Client: The target is an SRCR domain-containing protein from an unclassified Streptomyces.

Target sequence: MTESLPADVADVLAAVLNTDSPVHAALRRQVPHLSVRARCTCGCGTAYFELDTAEVAPAPADPGTVVAAEAQLVTEAGECPGKVLAFMEGGYLSWLEVCSWSDDIEVTLAAARHWIQPRS

Starting minibinder: SREMRRLYRKLSDEARDSFIRLRMQLKAAKSERQANEALNDMRELADSVNEEMHEAIMQLIPLAREEYEEIVRSQ

Predicted structure:
């Protein structure tokens, strides 16, 4: 039995996997099968995934590792302190990365879920 | 890390985006060859930008390498 995804991971994945593309649709189907096998030790919330590929189909993808979704983070005040990126490998979600460049604004996955702009 | 954040602020949006993509290629590397290719591409990025950004990227490279090595050790 895998534990359910932490809320910060689940919320950000839902926010970035937000189009009707076949890739995003397939990746959304993978989410219930994910577990977090590791987090970055820095506390940013970057999460590395594990899933049983026998349980769910891969997304259509070229071989290797690609960015499946990304979002710039925009605070309520309009600041841009970082971004999040979701990666897939061989069509399967592999990790969710938080990148930041602000000393004044703490950027974590938990905070990021509030700063992802809806697609236009 | 705090040091990586400080260095990213010295980069243009374009250079920062480019470095982030190379850092992620490094994190995804399956062999020392793939890792070295990403590291070499980071050095090439450094050579394509102004002197201040060059210095920032050259300081970012060992931080990204350390990140990769930690991932390898955790597997």

Consultant: Every structure and every effect on binding here is computed rather than measured.

Client: What does Q75->N do to the binder?

Consultant: It ranks about the same, so the starting sequence remains the working design. Neither amide makes lasting contact with the target from the binder's last position. Elsewhere, binder R5 loses a hydrogen bond and K27 some packing, at no evident cost.

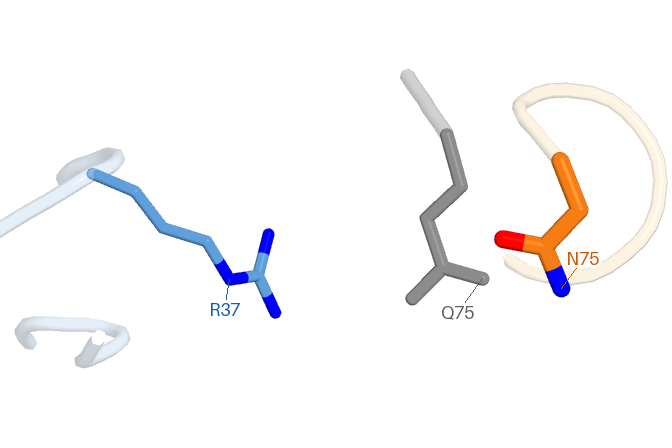
Q75->N is shown with the old side chain in gray, the new one in orange and target R37 in blue. These views use one predicted model apiece and draw its polar contacts as dashes; the description keeps to bonds found in a majority of the models.

Client: And R5->H, in the first helix?

Consultant: The ranking holds level, and R5 stays. Arginine rests against target S100 and W101, hydrogen-bonds to the S102 backbone and forms a salt bridge with D103. Histidine keeps the packing and bonds to the S100 backbone instead, which suggests the salt bridge is dispensable.

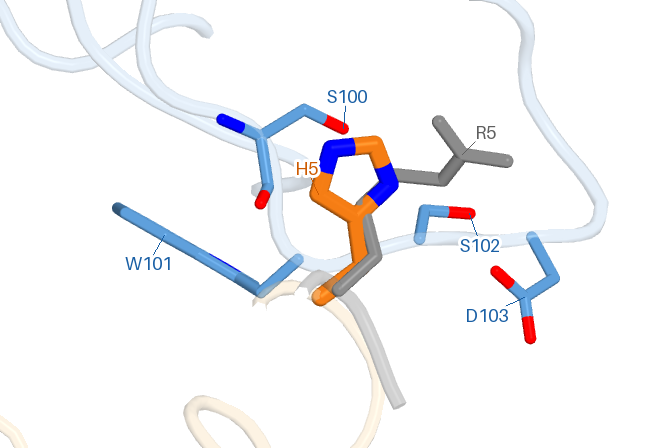
R5->H is shown with target S100, W101, S102 and D103.

Client: What about R5->Q?

Consultant: The calculation has no real preference, so the substitution is not kept. Glutamine also lies against target S100 and W101, and hydrogen-bonds to S100. The packing shared by all these side chains may matter more than a positive charge.

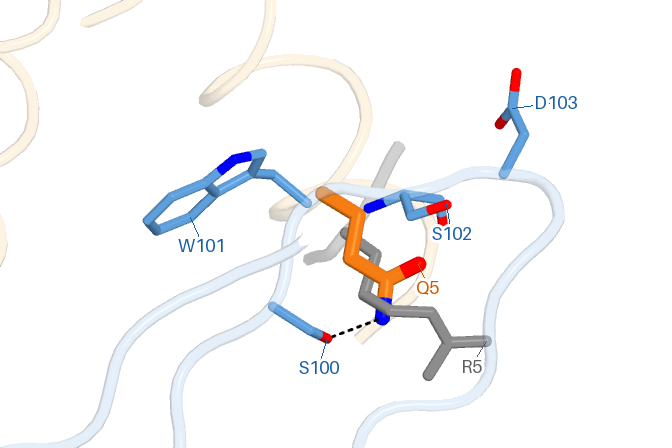
R5->Q appears beside target residues S100 through D103.

Client: How does M24->L fare, in the second helix?

Consultant: It scores on a par with the working design, which keeps M24. Methionine sits against target F87, W95 and E97. Leucine holds those contacts and adds L85, while binder A28 loses touch with target T65. Either nonpolar side chain seems to suit this patch of strands.

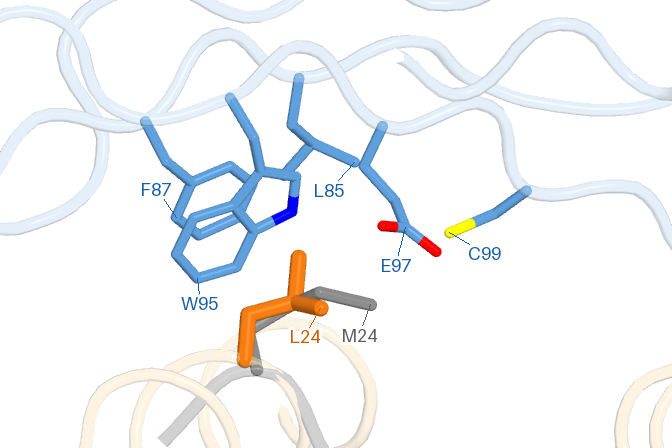
M24->L is shown with target L85, F87, W95, E97 and C99.

Client: What happens with I20->Y?

Consultant: That mutant ranks worse. Isoleucine nestles against target C99, whereas with tyrosine the binder cannot be placed reliably. The larger ring and its hydroxyl may fit poorly where a compact nonpolar side chain sat.

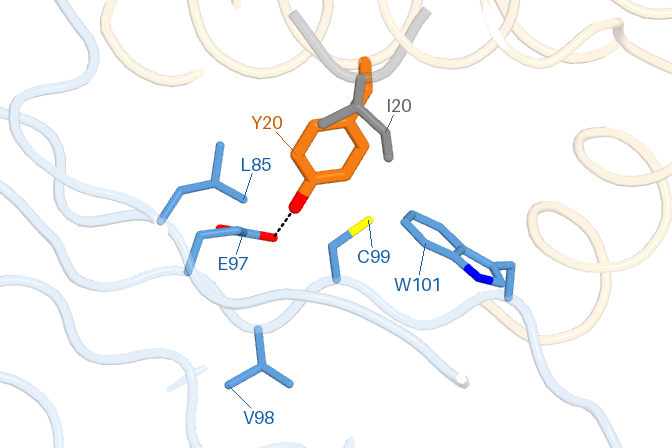
I20->Y is shown with target L85, E97, V98, C99 and W101.

Client: And K27->H?

Consultant: It is disfavored by the calculation. Lysine lies along target Y48, hydrogen-bonds to it and pairs with the charge of E97. The mutant gives no dependable complex, but histidine, shorter and mostly neutral, would plausibly struggle to do the same jobs.

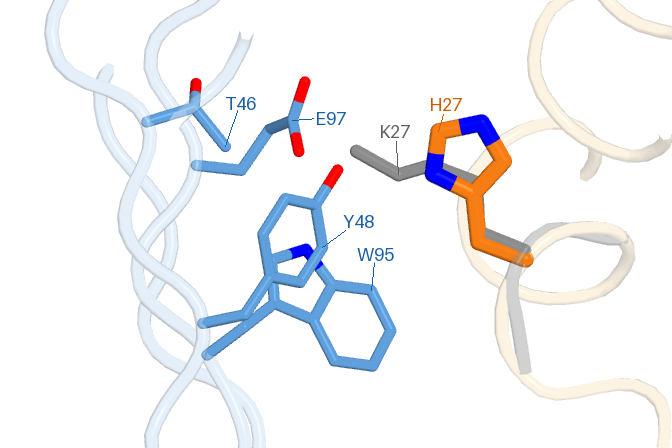
K27->H is overlaid on the earlier design's pose, with target T46, Y48, W95 and E97.

Client: What about Y8->P/R9->Q/I20->L together?

Consultant: The combination scores below the working design. Binder Y8 and R9 normally lean on target W101, with R9 also bonding to its backbone and pairing with D103, while binder I20 meets target C99. The mutant's placement is uncertain. Proline could disrupt the first helix, but no single substitution can be blamed.

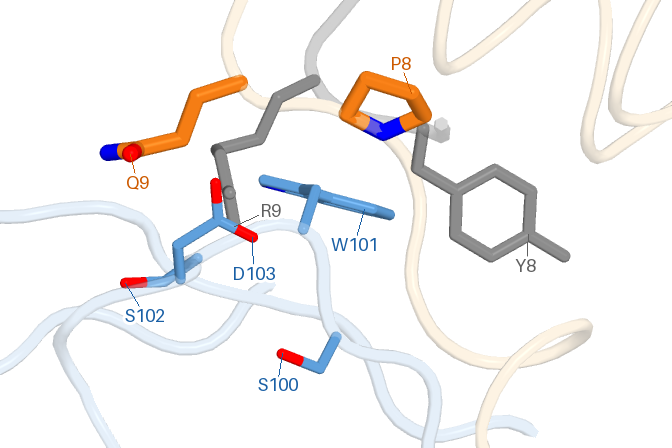
Y8->P and R9->Q are shown with target S100, W101, S102 and D103.

Client: How does D17->F come out?

Consultant: It ranks worse. From the second helix, aspartate makes a salt bridge with target K83. No trustworthy arrangement emerges for phenylalanine, which presumably leaves that lysine facing a bulky ring instead of an opposite charge.

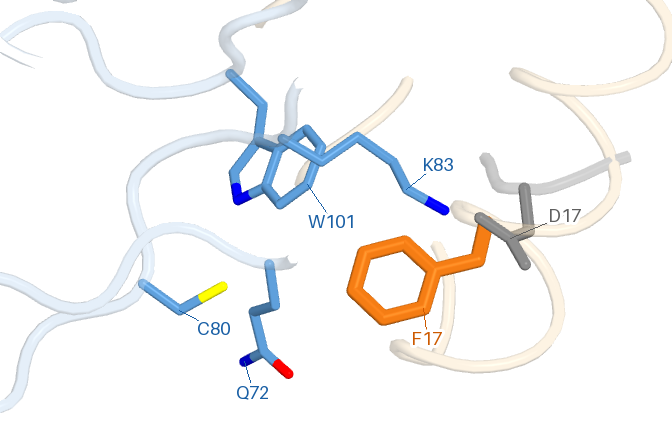
D17->F is shown with target Q72, C80, K83 and W101.

Client: What does R16->A do?

Consultant: The calculation disfavors it. Binder R16 joins R5, Y8 and R9 around target W101. Alanine is probably too short to help cover that ring, although the mutant's binding mode is too uncertain to show this.

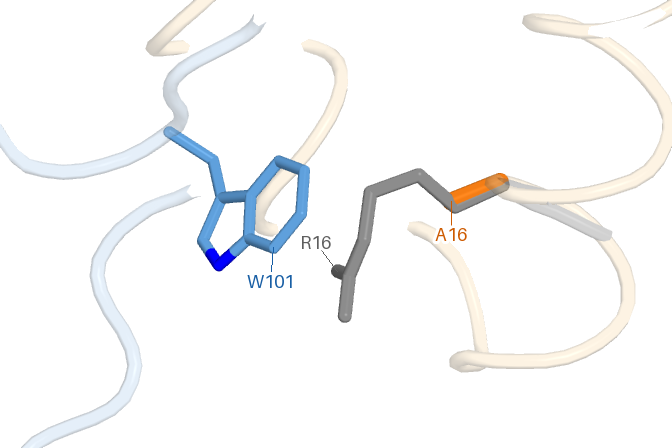
R16->A is overlaid on the earlier design's pose beside target W101.

Client: And M24->K?

Consultant: This mutant scores below the working design, still the starting sequence. Methionine's contacts with target F87, W95 and E97 give way to a complex that cannot be modelled reliably. Since leucine is tolerated, the likely trouble is putting a charge on a largely nonpolar patch, even with E97 nearby.

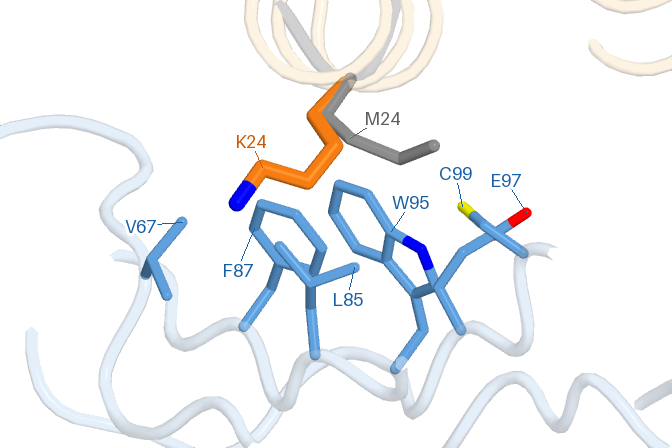
M24->K is overlaid on the earlier design's pose, with target residues including L85, F87, W95 and E97.

Client: What about R21->H?

Consultant: It ranks better and becomes the working design. Arginine, in the second helix, forms a salt bridge with target E70 but sits near the positive K83. Histidine still engages E70, through a hydrogen bond, and binder I20 gains contact with target L85. Relief of charge repulsion may help, though that close approach also vanishes in earlier mutants that rank level, so it is probably not the whole explanation.

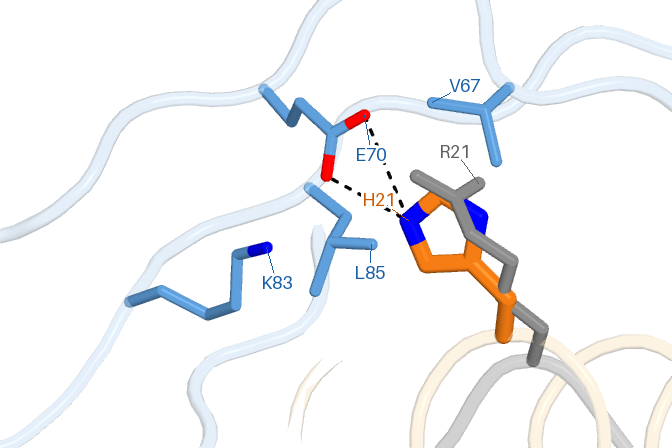
R21->H is shown with target V67, E70, K83 and L85.

Client: With H21 in place, how does K27->L fare?

Consultant: It ranks worse. Lysine's hydrogen bond to target Y48 and salt bridge with E97 disappear, and leucine finds no stable partner. The binder also shifts: its R5 and R9 lose contacts with target W101, while its R9 and M24 pick up others. As with histidine here, the result suggests a need for a long, positive side chain.

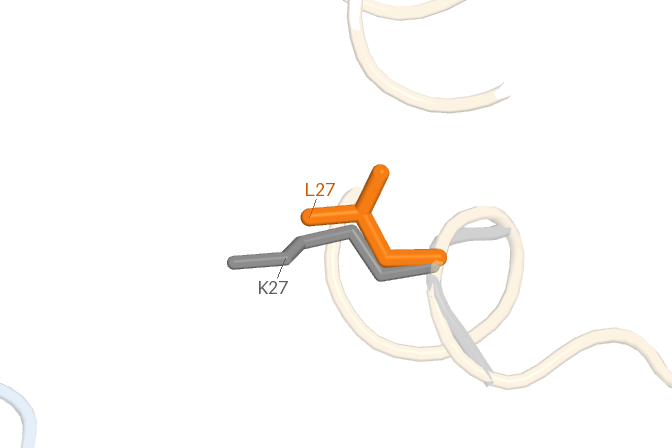
K27->L is shown with the old binder overlaid on the new pose and no target residue near enough to draw.

Client: And D17->E?

Consultant: It is disfavored by the calculation. Glutamate keeps the salt bridge with target K83 and avoids aspartate's closeness to the negative E70. Binder R5 loses its bridge to target D103, while binder R9 gains packing there. These contacts do not readily explain the drop.

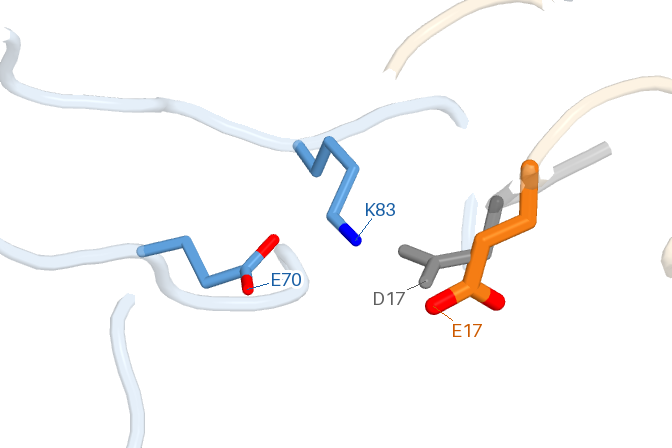
D17->E is shown with target E70 and K83.

Client: What comes of R5->Q/R23->Y/K27->Y?

Consultant: That mutant scores far below the working design. Binder R5 pairs with target D103, and binder R23 and K27 both pair with target E97. With those charges gone, no convincing complex emerges. R5->Q alone makes little difference in the starting sequence, so suspicion falls on the tyrosines, though neither is isolated.

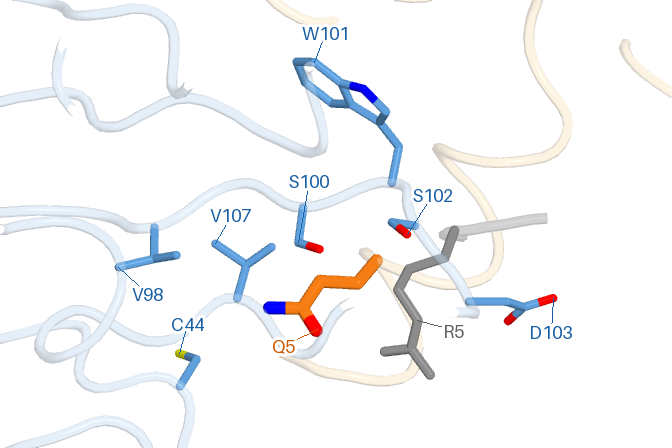
R5->Q is shown with target residues including S100, W101, S102 and D103.

Client: How about R9->K/M24->G/Q25->R?

Consultant: It ranks far better, and all three substitutions enter the working design. K9 keeps arginine's packing against target W101 and its bridge to D103, but not the backbone hydrogen bond. G24 only grazes target F87 and W95, where methionine packed. R25 just brushes target V66, whereas glutamine had no consistent partner. Binder A28 gains contact with target E89, binder D17 no longer crowds target E70, and binder R5 loses its salt bridge.

Removing the side chain at position 24 might let the helix settle differently, but the contacts do not clearly account for so large a gain, and no substitution can take the credit alone.

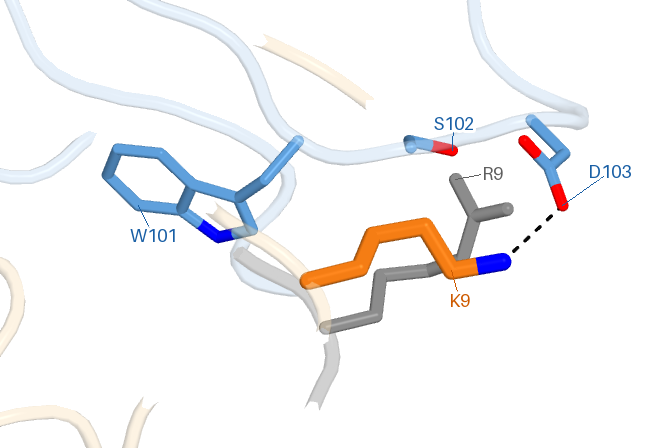
R9->K is shown with target W101, S102 and D103.

Client: And Y8->R/I20->H/R25->D?

Consultant: The calculation strongly disfavors it, so the working design stands. It replaces the aromatic ring against target W101 and the nonpolar side chain against L85 and C99, and reverses the charge near V66. The new contacts cannot be predicted with confidence. A polar ring at binder position 20 may be unwelcome, echoing tyrosine, but the effects cannot be separated.

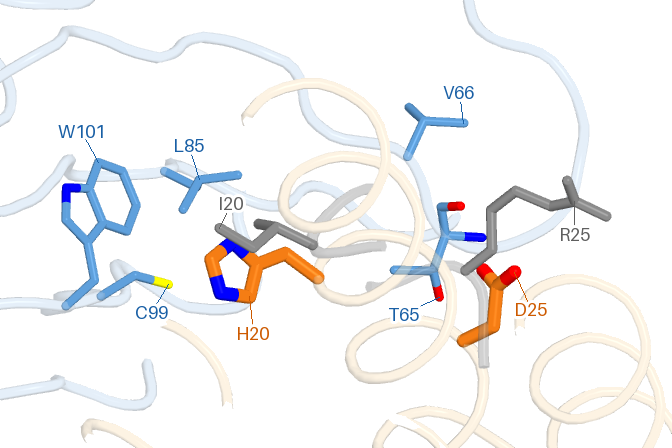
I20->H and R25->D are shown with target T65, V66, L85, C99 and W101.

Client: Which design ranks best overall?

Consultant: The one carrying R9->K/R21->H/M24->G/Q25->R. It scores far above the start, and its interface is predicted with confidence.

Final sequence: SREMRRLYKKLSDEARDSFIHLRGRLKAAKSERQANEALNDMRELADSVNEEMHEAIMQLIPLAREEYEEIVRSQ

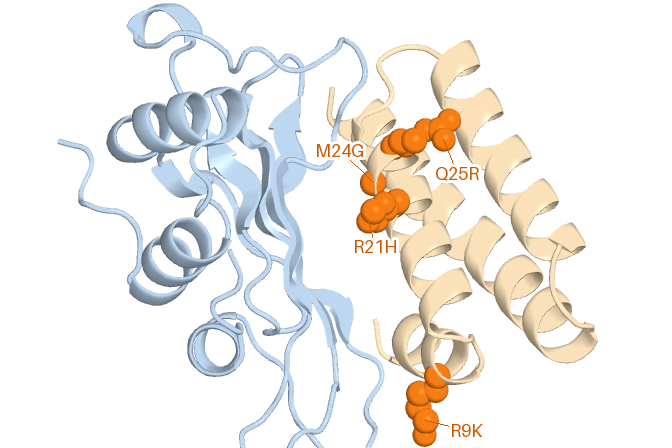
The final complex has the target in pale blue, the binder in pale orange and side chains that differ from the start as orange spheres.

Client: What does this target want from a binder?

Consultant: The predictions favor surrounding target W101 with long or aromatic side chains, here binder R5, Y8, K9 and R16, with a positive charge at position 9 for target D103. Position 5 also tolerates histidine or glutamine.

Along the binder's second helix, they favor aspartate at 17 for target K83, isoleucine at 20 for L85 and C99, and histidine at 21 for V67 and E70. Binder R23 and K27 supply positive charge to target E97, with K27 also reaching Y48 and W95. Farther along, the binder's small A28 rests against target E89 and W95, and its K30 pairs with E89. Position 24 accepts methionine or leucine, while glycine is favored in the company of K9 and R25.

The calculations argue against tyrosine at 20, lysine at 24, alanine at 16, phenylalanine or even glutamate at 17, and giving up the lysine at 27. Combinations that replace both Y8 and I20 are also disfavored.